Scientist: Which surface does this minibinder cover on its target, a bacterial OsmC family peroxiredoxin?

The target sequence is: MKIDQPANGGGTDTGPNPLQVQLASLAGCVGTIARIVANRQKLTLRKMTVDVEADINTDYLLGKTREGRAGFQTIRVRVNIDADMTREEKEKFIHEVDARCPISENLKNGTPMEIVVE

The 72-residue starting binder is: QPLVPYFPIDAPDDFFGQPPQPPLEQTVREAPNRIEYRMRYRGGKRMILIFELNPSGDDVRLLVRLFMPDDN

Colleague: It covers the edge of a target strand and the neighboring helix. Binder strand 4 pairs with that edge through backbone hydrogen bonds, from target M48 to I56. Binder L62, V64, L66 and M68 rest against the helix, as do F7, F15 and F51. All structures and binding outcomes here come from computation rather than experiment.

Scientist: What does V60F do?

Colleague: It is predicted to destabilize the complex. Binder V60, early in strand 4, shares a backbone hydrogen bond with target I56. With phenylalanine there, the binder cannot be placed reliably. The ring may be too bulky for this end of the pairing.

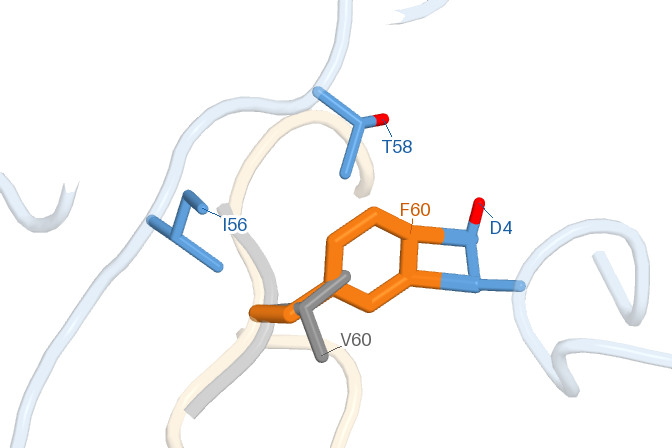
Binder V60F, with the old side chain in gray, the new one in orange, and target D4, I56 and T58 in blue. In every panel, a dashed line is a polar contact in that particular model; a bond that most other predictions lack is treated as absent in the text.

Scientist: How about L3Y/D59I?

Colleague: That pair is predicted to be severely damaging. Binder L3, in a loop, has no consistent target contact, while binder D59 on strand 4 touches and hydrogen-bonds to target N57. Isoleucine's side chain cannot form such a bond, but with no dependable pose, neither substitution can be singled out.

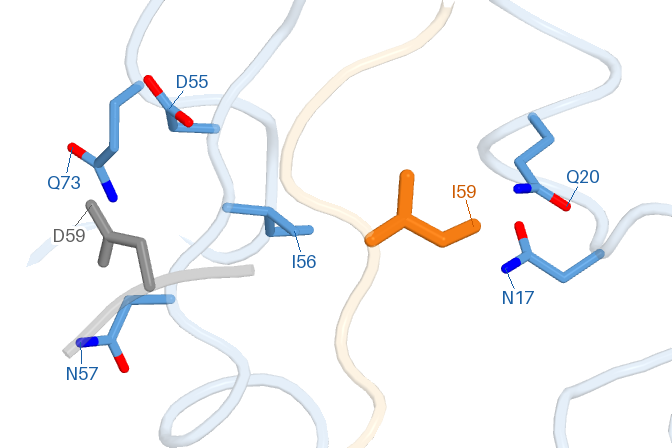
Binder D59I, overlaid on the earlier pose, near target residues including D55, I56 and N57.

Scientist: And P69I?

Colleague: It is predicted to stabilize the complex and is carried forward. Binder P69, late in strand 4, only grazes target R46 and K47, whereas isoleucine settles against K47. The benefit may come from that packing, and from a branched residue suiting a strand better than proline does.

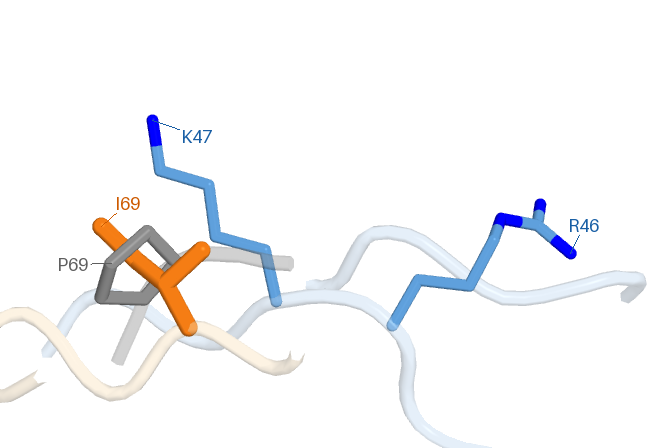
Binder P69I beside target R46 and K47.

Scientist: What happens when Y37F/L66F is added?

Colleague: The design is computed to be strongly unfavorable. On binder strand 2, position 37 loses its faint contacts with target D4, G15 and P16. Binder F66 keeps the backbone bond to target V50 but loses leucine's packing against A27. The pose shifts, and binder F15 replaces M68 against target G31. Crowding by the larger ring at 66 is plausible, though neither substitution is tested alone.

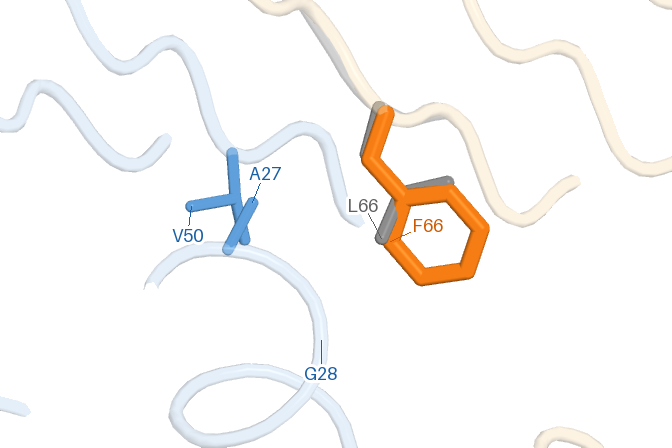
Binder L66F with target A27, G28 and V50.

Scientist: What about M68F?

Colleague: It is predicted to be tolerated, with no gain, so methionine stays. Either residue at this strand 4 position touches target G31 and M48 and pairs with the M48 backbone. The site seems to accept both hydrophobic shapes.

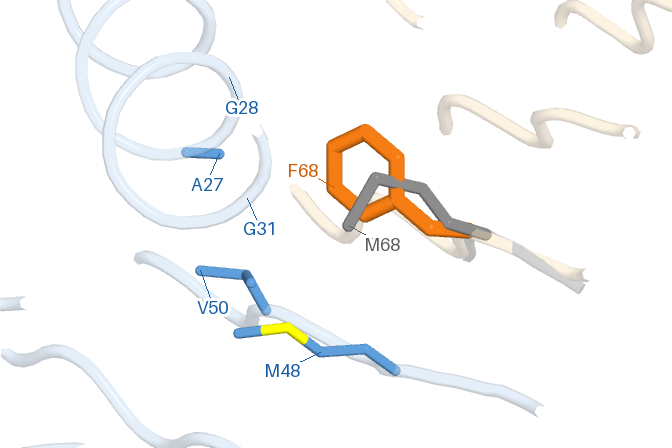
Binder M68F among target A27, G28, G31, M48 and V50.

Scientist: And M39F?

Colleague: That one is predicted to be harmful. Neither residue at this strand 2 position contacts the target consistently, and binder Y37 even gains packing against target P16. The contacts do not explain the result.

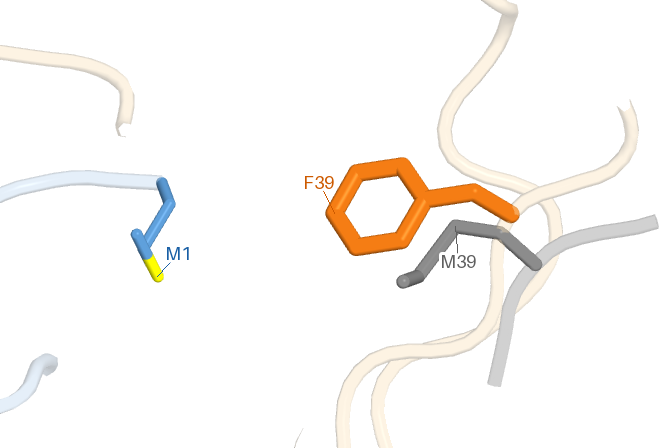
Binder M39F with target M1.

Scientist: How does L62W fare?

Colleague: It is predicted to destabilize the complex greatly. Binder L62 on strand 4 nestles among target L19, Q20, L23 and F72. Tryptophan keeps the backbone bond to target A54 but trades L23 and F72 for N17 and I56, while binder R61 loses packing against target D55. The large ring probably cannot fit the hydrophobic recess that holds leucine.

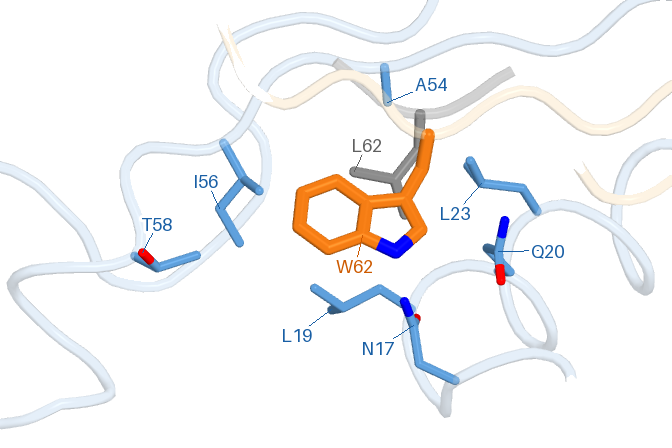
Binder L62W among target residues including N17, L19, Q20, L23 and I56.

Scientist: What comes of F51R/S56A?

Colleague: Together these strand 3 substitutions are computed to be unfavorable. Binder R51 still reaches target P16 and Q20 but loses phenylalanine's contact with A24. Binder position 56 brushes target D55 either way, and binder D59 now lies against that same negative residue. Poorer hydrophobic packing and charge repulsion could both contribute, and the two substitutions cannot be separated.

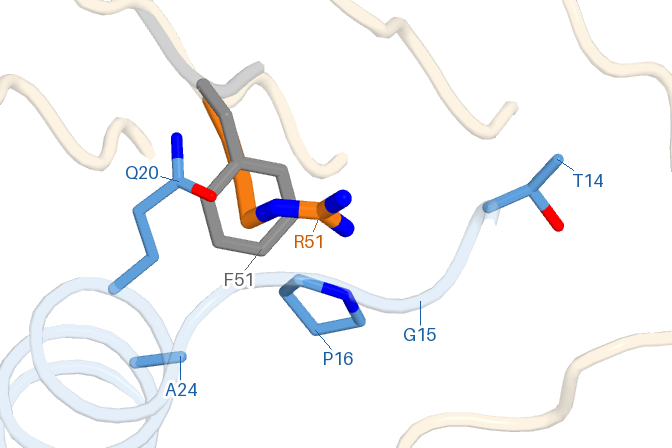
Binder F51R with target T14, G15, P16, Q20 and A24.

Scientist: And Y41R/D70S?

Colleague: This design is predicted to be very harmful. Binder position 41, on strand 2, has no lasting target contact before or after. On strand 4, S70 keeps the backbone bond to target R46 but loses aspartate's packing there. Binder F67 also leaves target K47, while binder Y37 gains target P16. These modest changes hardly account for so large an effect.

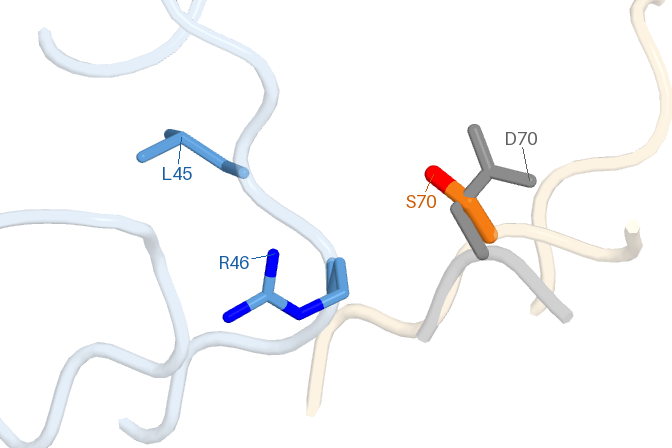
Binder D70S beside target L45 and R46.

Scientist: What does R65M do?

Colleague: It is predicted to be harmless but no better, and is not kept. Binder R65 on strand 4 touches target T49 and forms a salt bridge with D51, whereas methionine merely rests against D51. Binder F67 loses target K47, and binder F15 gains contacts with target R35, L45 and M48. The salt bridge may be dispensable, or those gains may offset its loss.

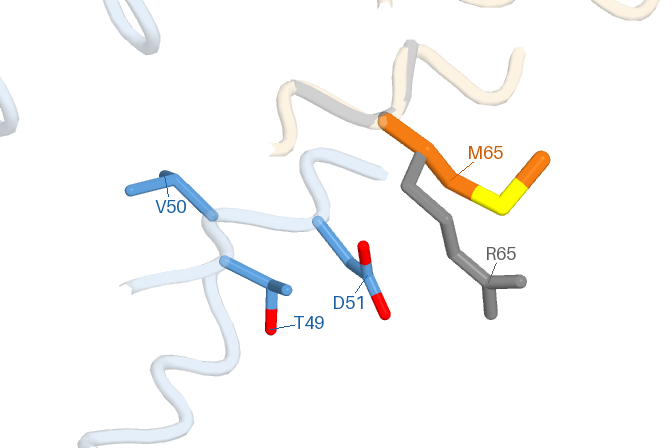
Binder R65M with target T49, V50 and D51.

Scientist: How about Y37L/F51H?

Colleague: The pair is predicted to be highly damaging. Beforehand, binder Y37 skims target D4, G15 and P16, and binder F51 covers target P16, Q20 and A24. Afterward there is no trustworthy pose. A more polar histidine may suit that patch poorly, but the lost tyrosine could matter too.

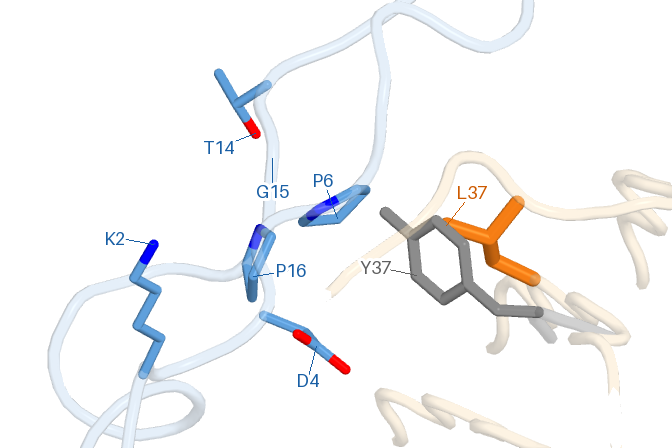
Binder Y37L near target residues including D4, G15 and P16.

Scientist: And L3F?

Colleague: It is predicted to be advantageous, and joins P69I in the best design so far. Leucine in this binder loop has no regular partner, but phenylalanine reaches target P16. Aromatic rings often stack well on proline, which may explain the gain. Binder P8 also picks up target T32, and binder M68 picks up target R35.

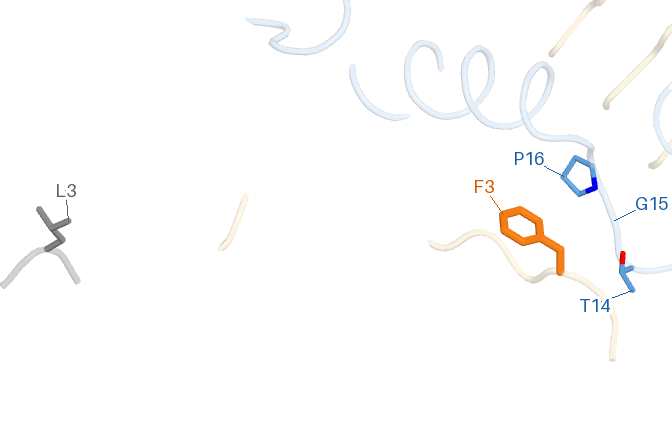
Binder L3F with target T14, G15 and P16, the old binder overlaid on the new pose.

Scientist: What is the effect of V64E?

Colleague: It is computed to be unfavorable. Binder V64 on strand 4 sits against target L23 and A24. Glutamate keeps L23 and the backbone bond to target V52 but exchanges A24 for Q20. Elsewhere, binder F15 loses target I33 and binder A11 gains target R35. The likely cost is placing a charge against a nonpolar part of the helix.

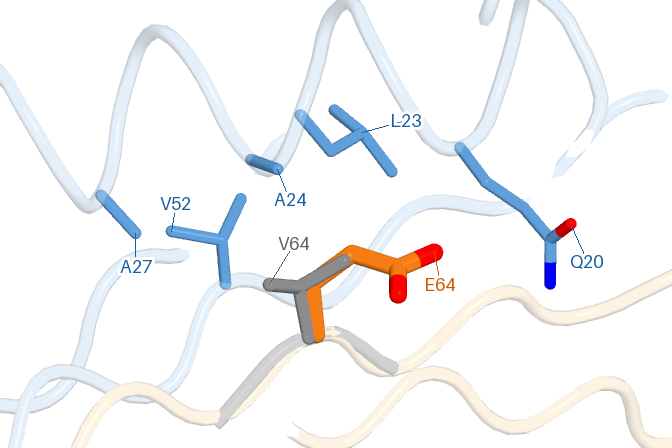
Binder V64E among target Q20, L23, A24, A27 and V52.

Scientist: And F67Q?

Colleague: That substitution is predicted to be helpful and is kept. Binder F67 on strand 4 lies against target K47 and T49. Glutamine gives up K47 but adds a hydrogen bond to T49, which may suit this polar face of the strand. Elsewhere, binder E30, I35 and M68 gain packing against target G11, G10 and M48 respectively, and binder R65 moves away from the like charge of target R78, although binder D59 loses its bond to target N57. The benefit may therefore be spread out.

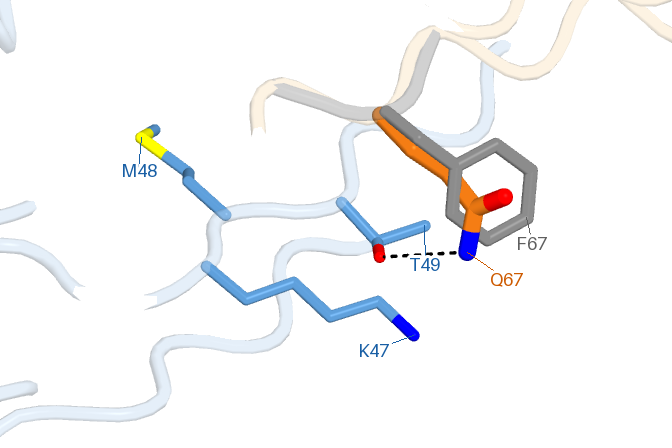
Binder F67Q beside target K47, M48 and T49.

Scientist: What about M47R?

Colleague: It is computed to be neutral and is not retained. Binder M47 on strand 3 has no steady partner, and arginine brings a positive charge near target R35. Binder D70 gains a salt bridge to that residue and binder D71 pairs with target R46, but other contacts lapse, including binder Q67's bond to target T49. Gains and losses may cancel.

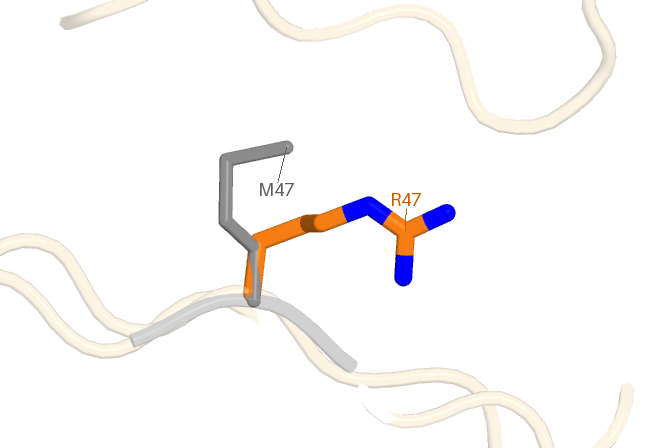
Binder M47R, with no target residue close enough to be drawn.

Scientist: How does P55R fare?

Colleague: It is predicted to be tolerated, leaving the best design so far unchanged. Binder P55 on strand 3 grazes target P6, while arginine finds no regular contact. Nearby, binder D58 gains backbone hydrogen bonds with target T58 but approaches the negative charge of target D59. That repulsion, with some packing lost elsewhere, may offset the new bonds.

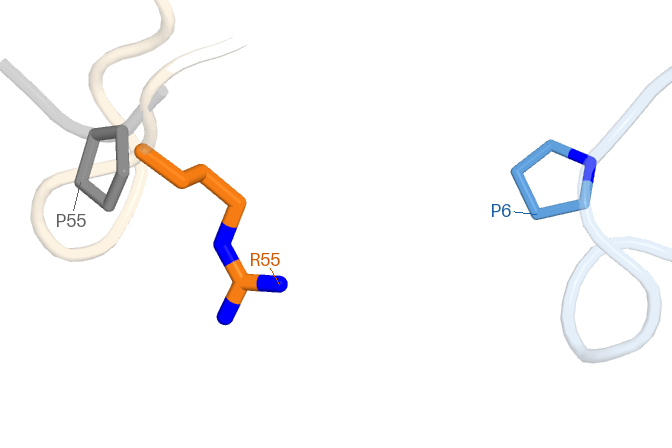
Binder P55R with target P6.

Scientist: And P55R/D58S?

Colleague: This pair is predicted to stabilize the complex, and both substitutions are carried forward. Binder R55 only brushes target T58. In the adjoining loop, binder D58 has a backbone hydrogen bond to target N57, whereas S58 makes backbone bonds with target T58 and a hydrogen bond to target D59. Binder D13 also gains a salt bridge to target R40. Since P55R alone is neutral, D58S appears to make the difference, at least alongside R55, probably by replacing repulsion with a hydrogen bond.

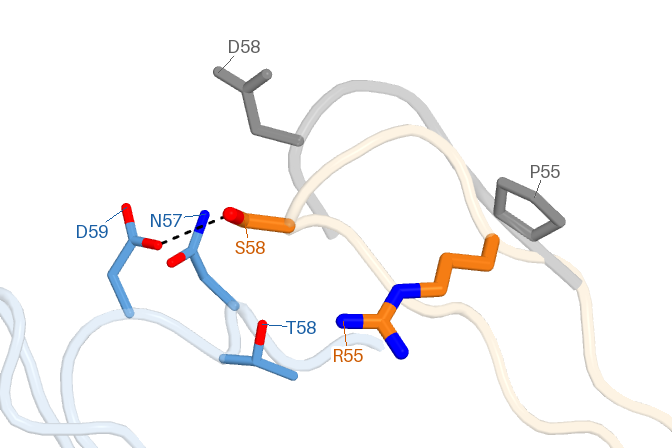
Binder P55R/D58S with target N57, T58 and D59, the old binder overlaid on the new pose.

Scientist: What does Q67V do?

Colleague: It is predicted to be harmless, without improvement, so glutamine stays. Valine loses the packing and hydrogen bond with target T49 and leans on K47 instead, while binder M68 gains packing against target M48. The T49 bond thus seems optional. Perhaps this position simply prefers something less bulky than phenylalanine.

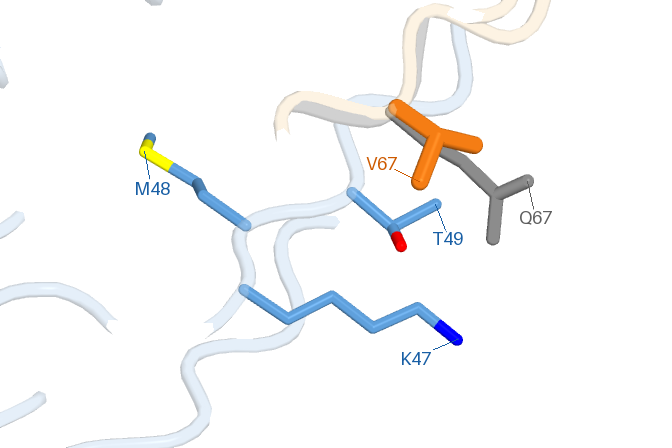
Binder Q67V beside target K47, M48 and T49.

Scientist: And D13P/V28E?

Colleague: The combination is predicted to be damaging. Binder D13, in a loop, holds target R40 through a salt bridge and a backbone hydrogen bond, whereas proline rests on target T32 and I36. On binder strand 1, position 28 exchanges a glancing contact with target A7 for one with T14. Binder F15 also loses target T32 and I33, and binder R61 loses its salt bridge to target E53. A disturbed loop is a plausible cause, but V28E may share responsibility.

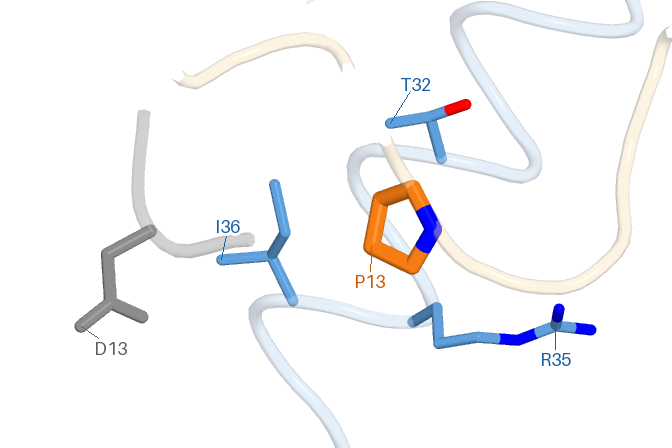
Binder D13P with target T32, R35 and I36, the old binder overlaid on the new pose.

Scientist: Which design is best overall?

Colleague: The one carrying L3F/P55R/D58S/F67Q/P69I. It is computed to be far more favorable than the start, with a confidently predicted interface.

Its sequence is: QPFVPYFPIDAPDDFFGQPPQPPLEQTVREAPNRIEYRMRYRGGKRMILIFELNRSGSDVRLLVRLQMIDDN

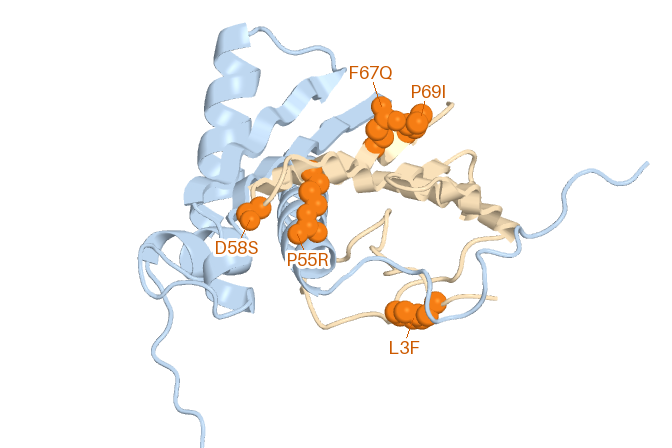
The whole final complex, with the target in pale blue, the binder in pale orange, and side chains that differ from the start as orange spheres.

Scientist: So what does this target want from a binder?

Colleague: The predictions favor an extended backbone pairing, with binder positions 58 to 70 running along target T58 back to R46. Facing the helix, they favor moderately sized hydrophobic side chains: binder L62 against target L19, L23 and F72, binder V64 against target L23 and A24, and binder L66 against target A27. Binder position 68 accepts methionine or phenylalanine, and 69 does better with isoleucine than proline. The strand's other face is more forgiving, taking arginine or methionine at 65 and glutamine or valine at 67.

Around that strand, the favored design sets binder F3 and F51 near target P16, and binder F7 and F15 along the helix. It also matches the target's charges, with a neutral serine at binder 58 beside target D59 and an aspartate at binder 13 opposite target R40.

The predictions argue against large rings at binder 60 and 62, a negative charge at 64 and, for unclear reasons, phenylalanine at 39. More tentatively, since these come only in paired substitutions, they disfavor a ring at 66, a polar residue at 51 and proline at 13.